User: The target is the IscU protein from Lactobacillaceae, and the binder is a nanobody.

Target sequence: MSNLNNLYRQAILEEANHPRHKGKLENESVEVELRNPTCGDVITLTALIEDNKIKDIAFDGYGCTISQSSASIMTNEVLNKDFDTIKNMVLSFSDMITKEVKPDRKVLGEAIILEGVKQFPARIKCAMLSWKAIYQLIEKYEGKGEKND

Starting nanobody: QVQLVESGGGPVEAGGSLRLSCAASGRFNSKYLVAWFRQAPGKEREFLSVLRWSDGSTSIADSVKGRFTMSRDPAKITVYLQMNGLKPEDTAVYYCAAGNIHFVIDPSDPDDYDDWGQGTQVTVSS

Folding the sequences together gives this model.
Amino acid sequence: MSNLNNLYRQAILEEANHPRHKGKLENESVEVELRNPTCGDVITLTALIEDNKIKDIAFDGYGCTISQSSASIMTNEVLNKDFDTIKNMVLSFSDMITKEVKPDRKVLGEAIILEGVKQFPARIKCAMLSWKAIYQLIEKYEGKGEKND
Amino acid sequence: QVQLVESGGGPVEAGGSLRLSCAASGRFNSKYLVAWFRQAPGKEREFLSVLRWSDGSTSIADSVKGRFTMSRDPAKITVYLQMNGLKPEDTAVYYCAAGNIHFVIDPSDPDDYDDWGQGTQVTVSS
Repeated sequence: MSNLNNLYRQAILEEANHPRHKGKLENESVEVELRNPTCGDVITLTALIEDNKIKDIAFDGYGCTISQSSASIMTNEVLNKDFDTIKNMVLSFSDMITKEVKPDRKVLGEAIILEGVKQFPARIKCAMLSWKAIYQLIEKYEGKGEKND
Repeated sequence: QVQLVESGGGPVEAGGSLRLSCAASGRFNSKYLVAWFRQAPGKEREFLSVLRWSDGSTSIADSVKGRFTMSRDPAKITVYLQMNGLKPEDTAVYYCAAGNIHFVIDPSDPDDYDDWGQGTQVTVSS
């Protein structure tokens, strides 16, 4: 492994060991739970939404180092962003770990450290889990507005 | 989030043909893949075909290539599985499934699809 891969591995371990936004929000939150059947990872996202922006967010659950690191990074990157920006971030993240494309650091911020996951097919779903969860959380919130009013 | 309803199954004699339909509704859009799977009694779900909704392109599993084809009707938001030369071993429950292309890592893996129909039975008599 190259020295760059070692630095990214260390940063990923640091995020897993000291996660940002770990926990659950209460009252007035939208919530989703997703699991990765392949390795048994589970994530629960709770979010406070105002004016189509994520005003607060937390993740809980359990799983491998990559799924926990990805969730920590994702929750920090989407905070105070609007839905359209977040959906674009999710699409960019998916492209970065599944395709041979140059990632846009302005869009992905700290998430760029997960680029190396594309070399390990068994870990792609681990890295994707939290990003899929935020996408589904936004979709669930938008569906409430359409159905429940 | 996406609703899928299969139809067109039923009994058919060996050598015959059937056309299955899968109507999609809800938050279905151009970012979706739609796949056909089947499950015979006591067996795992078997991948048959996948269609990319944005351009209609398809991929067919080798086991049924030449006998099965997949297509769509954009106006009806419906995909089809045309099955020709049916054999008794084609007897199964046939399912359609949908997944957002950005989250379907392996199109042949049933676990990558979030939305499933209830299935339609195909029974091929000898």

Where do they meet?

Reply: The site is mostly helical, and the nanobody reaches it mainly through CDR3. With each chain numbered sequentially, binder F103 sits against target V90, M128, K132 and Y135. Binder H102 meets target L91 and S94, binder I105 rests on target I124 and K125, and binder D111 touches P37 in a target loop. Salt bridges join binder D109 and D112 to target K125, binder D114 to target K132, and R27 in CDR1 to target E142 and E146.

Every structure here, like every gain, loss or tie, is computed rather than measured.

User: What do K31N, H102Y and D111W do in the first trial?

Reply: Predicted affinity is higher, and this design becomes the incumbent, the best so far and the base for further edits. Binder Y102 keeps the histidine's contact with target L91 and backbone hydrogen bond to target S94, and its larger ring also lies against S94. W111 meets target P37, as the aspartate does. In CDR1, N31 gives up the lysine's faint contact with target L91 and Y135. The extra aromatic surface may help, but no single edit can take the credit.

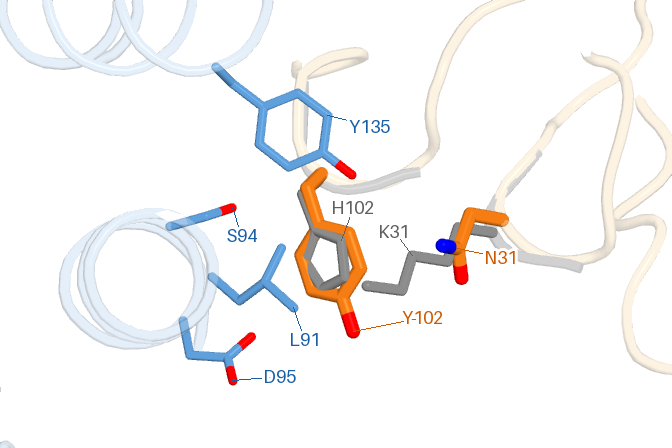
H102Y and K31N with target L91, S94, D95 and Y135, showing old side chains in gray, new ones in orange and target residues in blue. Dashes in these pictures mark polar contacts in a single prediction; a bond that most other predictions lack is treated as absent in the text.

User: What about N100F in CDR3?

Reply: By the model, the nanobody is more likely to bind, so F100 is carried forward. The asparagine only grazes target Y135, whereas phenylalanine lies against both L91 and Y135 of the target. A nonpolar ring probably suits this leucine and tyrosine surface better than a small polar amide.

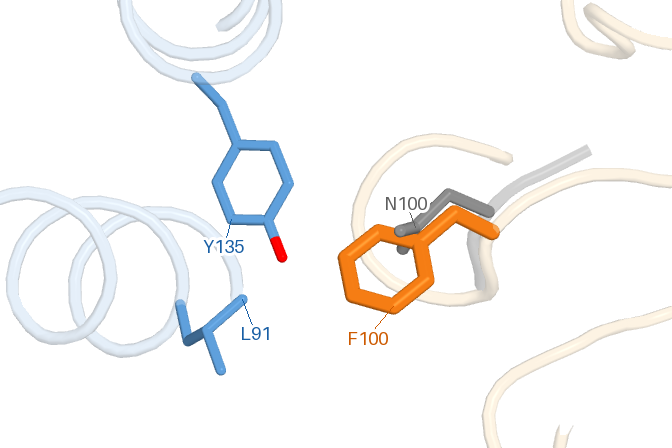
N100F with target L91 and Y135.

User: And N31D in CDR1?

Reply: Predicted affinity rises, and D31 joins the incumbent. Neither asparagine nor aspartate holds a lasting contact with the target here. The edit adds a negative charge, but the contacts do not explain the gain.

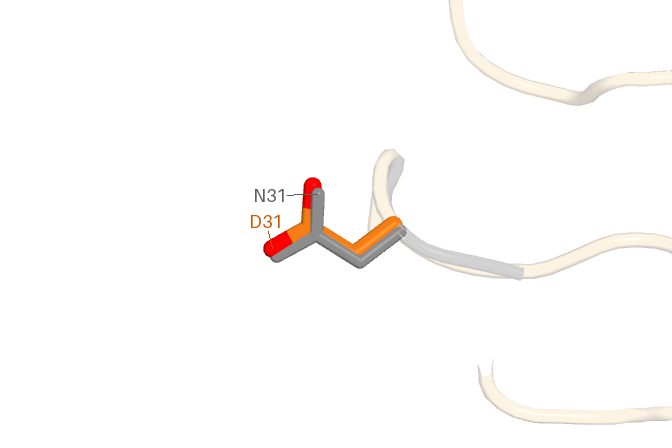
N31D, with no target residue near enough to draw.

User: How do R27G, F100L and D106E fare?

Reply: They lower predicted affinity, and the incumbent stays. Glycine removes the salt bridges that binder R27 now makes with target E139 and E146. L100 still reaches target Y135 but loses target L91. Binder D106 has no stable partner, and the longer E106 only brushes target K125. Either loss could matter, and this trial cannot separate them.

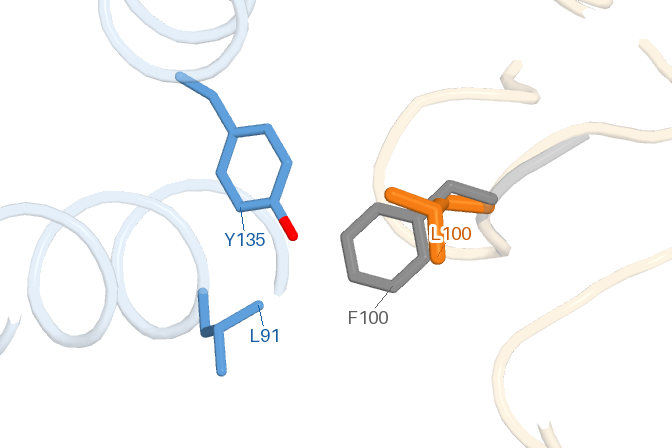
F100L with target L91 and Y135.

User: What happens with D114S?

Reply: The model makes this variant far less likely to bind, so D114 is kept. That aspartate, late in CDR3, forms a salt bridge with target K132 and a hydrogen bond with target Q136. Serine, shorter and uncharged, retains only a glancing contact with Q136. This suggests that a carboxylate serving both partners is an important anchor.

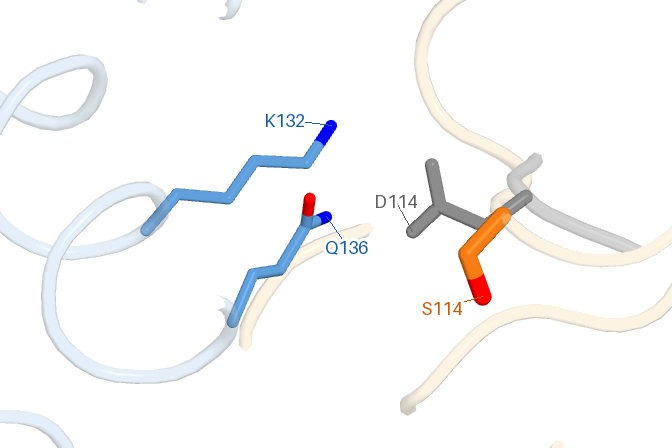
D114S with target K132 and Q136.

User: And with F103L?

Reply: Predicted affinity is much lower, and the edit is dropped. Binder F103 nestles among target V90, M128, K132 and Y135, while the leucine variant cannot be placed reliably on the target. Leucine is also hydrophobic, so the site probably needs the size or flat shape of the ring.

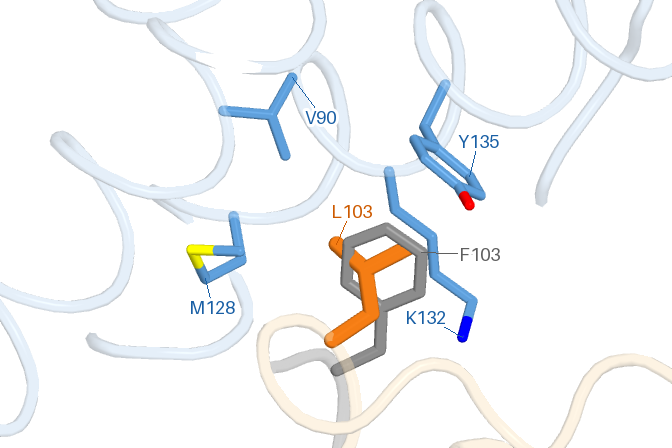
F103L with target V90, M128, K132 and Y135.

User: What comes of R27N, Y102F and W111I?

Reply: Binding is far less likely by the model, so the incumbent stands. The edits remove the charge that pairs with target E139 and E146, the hydroxyl of the ring beside target L91 and S94, and the indole on target P37. No dependable bound arrangement emerges, so the new contacts are unknown and no one edit can be blamed.

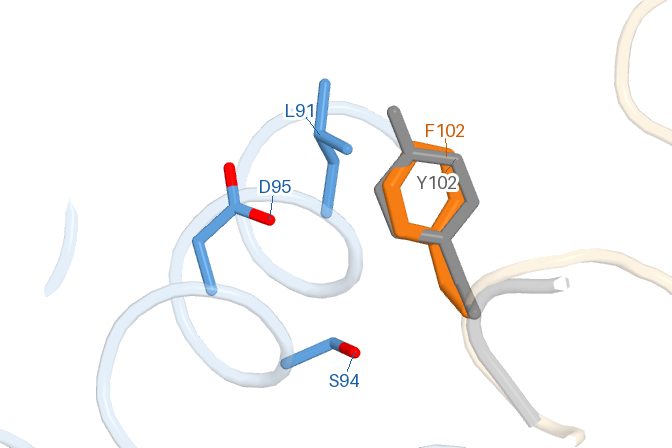
Y102F with target L91, S94 and D95.

User: How about D106E, D112Q and D114A?

Reply: Predicted affinity falls steeply, and none is kept. Binder Q112 and A114 lack the charges that pair with target K125 and K132, while E106 lengthens a side chain with no regular contact. The variant's placement is uncertain. Given the D114S result, losing D114 may be enough to account for the fall.

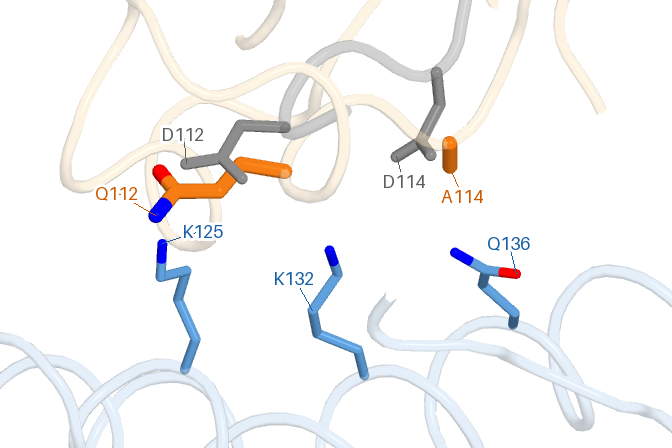
D112Q and D114A with target K125, K132 and Q136.

User: What does F100L do alone?

Reply: It gives lower predicted affinity, so F100 remains. Leucine again holds target Y135 and lets go of target L91, and nearby binder Y102 stops packing against target S94. Phenylalanine seems to span the patch and support its neighbor. This edit could therefore explain the decline seen when it accompanies R27G and D106E.

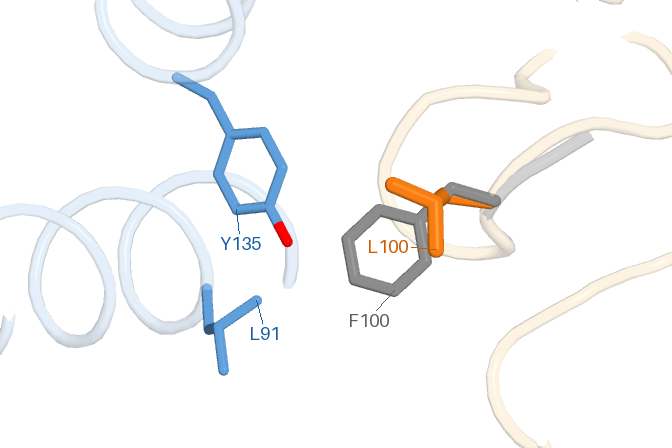
F100L with target L91 and Y135.

User: And F100V, D109N and W111H together?

Reply: This design is much less likely to bind, by the model, and is set aside. V100 misses target L91, N109 trades a salt bridge with target K125 for a faint touch, and H111 leaves target P37 and only skims that same lysine.

The shifts spread. Binder R27, Y102 and F103 gain contacts with target E142, Y135 and W131 respectively, while binder Y102 and I105 lose their packing against target S94 and K125. The new contacts apparently do not make up for the lost ones.

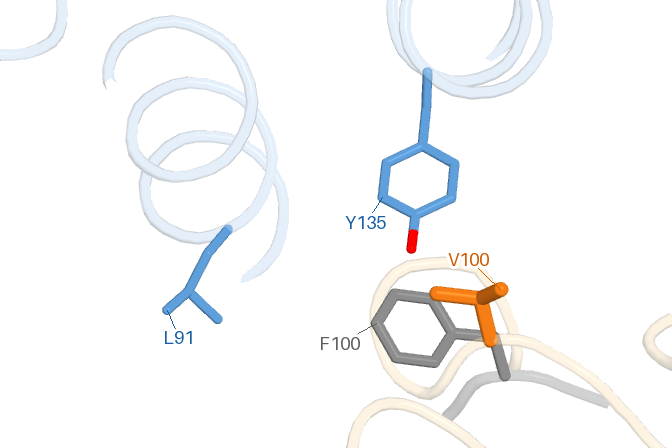
F100V with target L91 and Y135.

User: What is the result of Y102L, F103L and I105P?

Reply: Predicted affinity is far lower, leaving the incumbent in place. CDR3 loses two aromatic rings, and proline replaces the isoleucine lying on target I124 and K125, possibly constraining the loop too. There is no trustworthy complex to inspect, but F103L already causes a large drop alone.

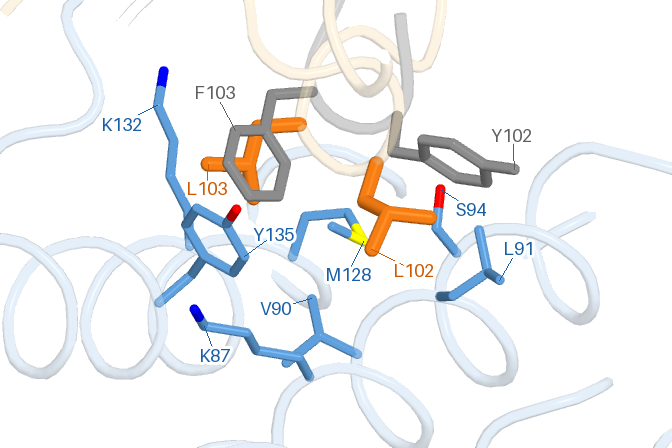
Y102L and F103L with target residues including L91, S94, M128 and Y135.

User: What about Y102D?

Reply: The nanobody becomes far less likely to bind in the model, so Y102 stays. Tyrosine covers target L91 and S94, and with aspartate the model settles on no clear placement. A backbone hydrogen bond need not depend on the side chain, so the likelier cause is exchanging a broad ring for a small charged group beside a leucine.

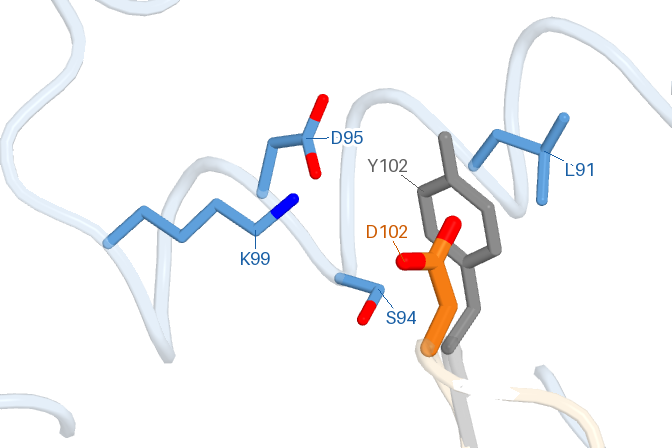
Y102D with target L91, S94, D95 and K99.

User: How do R27L, F100Y and I105T turn out?

Reply: Modelled affinity is much lower, and all are discarded. L27 loses the salt bridges to target E139 and E146. Y100 keeps target L91 but not Y135, and the smaller, more polar T105 keeps target I124 but not K125. Each edit thins the interface, though their shares of the loss are unknown.

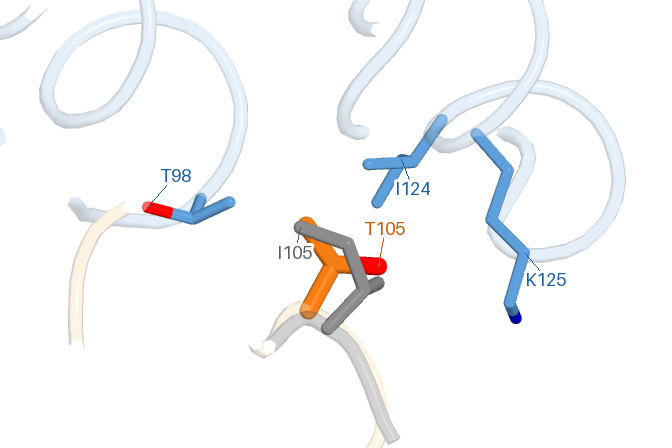
I105T with target T98, I124 and K125.

User: And R27D, Y102F and D106E?

Reply: By the model, binding is far less likely, and the incumbent holds. The complex is too uncertain to read contacts from, but binder D27 might be repelled by target E139 and E146, the arginine's partners. Y102F removes a hydroxyl and D106E lengthens an acid. Neither is tested alone, so their effects remain open.

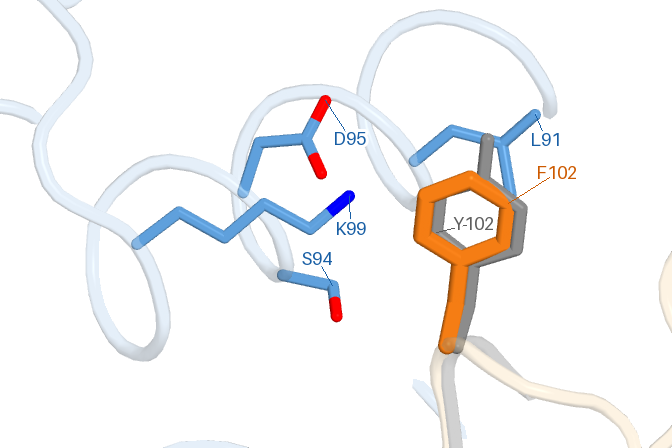
Y102F with target L91, S94, D95 and K99.

User: What follows from F100Y, F103Y and D109E?

Reply: Predicted affinity drops sharply, so none carries forward. Hydroxyls are added to both rings that meet target Y135, and an acid paired with target K125 grows longer. The model finds no reliable fit. A hydroxyl may be hard to accommodate near target V90 and M128, but the trial does not isolate that effect.

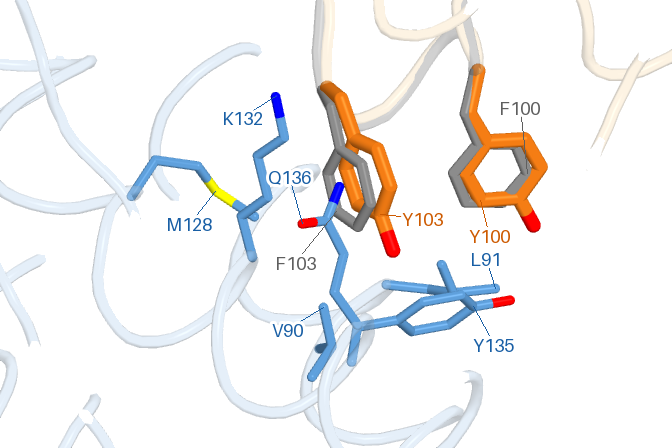
F103Y and F100Y laid onto the incumbent's pose, with target V90, L91, M128, K132, Y135 and Q136.

User: What does D106Y do?

Reply: Predicted affinity is about the same, and the incumbent keeps D106. Where aspartate has no settled contact, tyrosine hydrogen-bonds to the backbone of target P121 and leans on target K125. Added contacts need not bring a gain, and these do not reveal why.

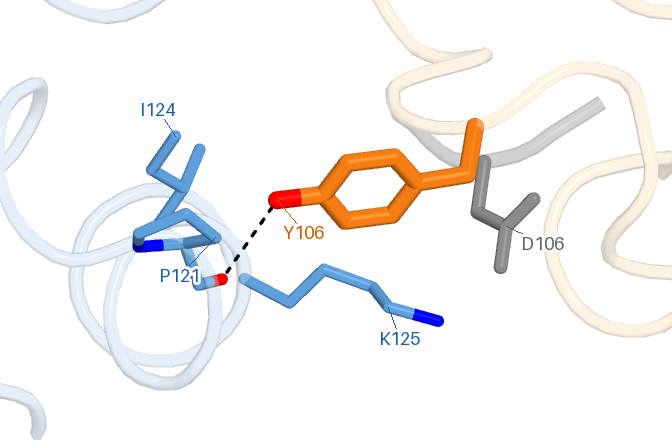
D106Y with target P121, I124 and K125.

User: And D112E?

Reply: The variant is less likely to bind, by the model, so D112 stays. Glutamate preserves the salt bridge to target K125 and adds packing against it, so no lost contact explains the result. Perhaps the extra methylene makes the pairing more flexible or less well aligned.

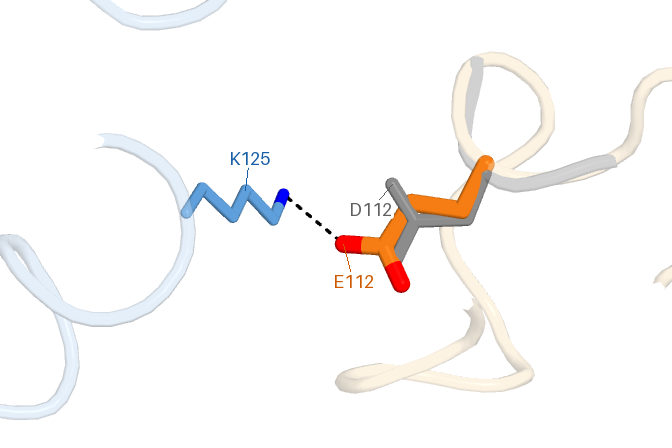
D112E with target K125.

User: What about D112F?

Reply: Predicted affinity is far lower, and the incumbent is unchanged. Phenylalanine rests against target K125 but cannot form the salt bridge. Binder I105 loses that lysine and gains target T98, while binder R27 gains a bridge to target E142 but nears the like charge of target K87. Together with D112E, this suggests that both charge and short length matter here.

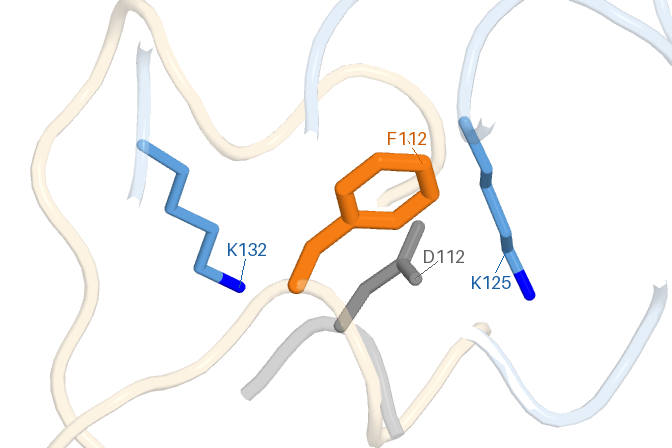
D112F with target K125 and K132.

User: Which design is best overall?

Reply: It is the incumbent carrying K31D, N100F, H102Y and D111W relative to the start. Its predicted affinity is far higher than the starting nanobody's, and its interface is modelled with confidence.

Final sequence: QVQLVESGGGPVEAGGSLRLSCAASGRFNSDYLVAWFRQAPGKEREFLSVLRWSDGSTSIADSVKGRFTMSRDPAKITVYLQMNGLKPEDTAVYYCAAGFIYFVIDPSDPWDYDDWGQGTQVTVSS

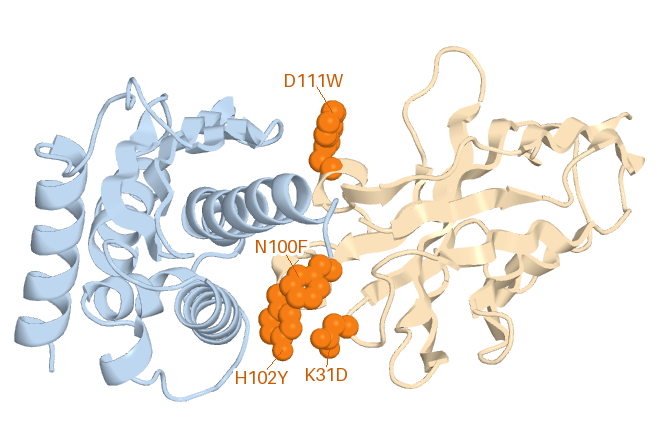
The whole final complex, with the target in pale blue, the binder in pale orange and side chains that differ from the start as orange spheres.

User: What does this target want from a binder?

Reply: The predictions favor an aromatic CDR3 cluster backed by short acids. On the binder, that means F100 spanning target L91 and Y135, Y102 against target L91 and S94, and F103 among target V90, M128, K132 and Y135. It also means D112 paired with target K125, and D114 with target K132 and Q136.

Binder D31 is favored over asparagine without a clear contact. Binder R27, I105, D109 and W111 supply further salt bridges and packing, but their support comes only from combined edits. Binder position 106 tolerates tyrosine without benefit.

The predictions disfavor leucine at binder 100 or 103, aspartate at 102, a longer acid or an aromatic ring at 112, and loss of the carboxylate at 114.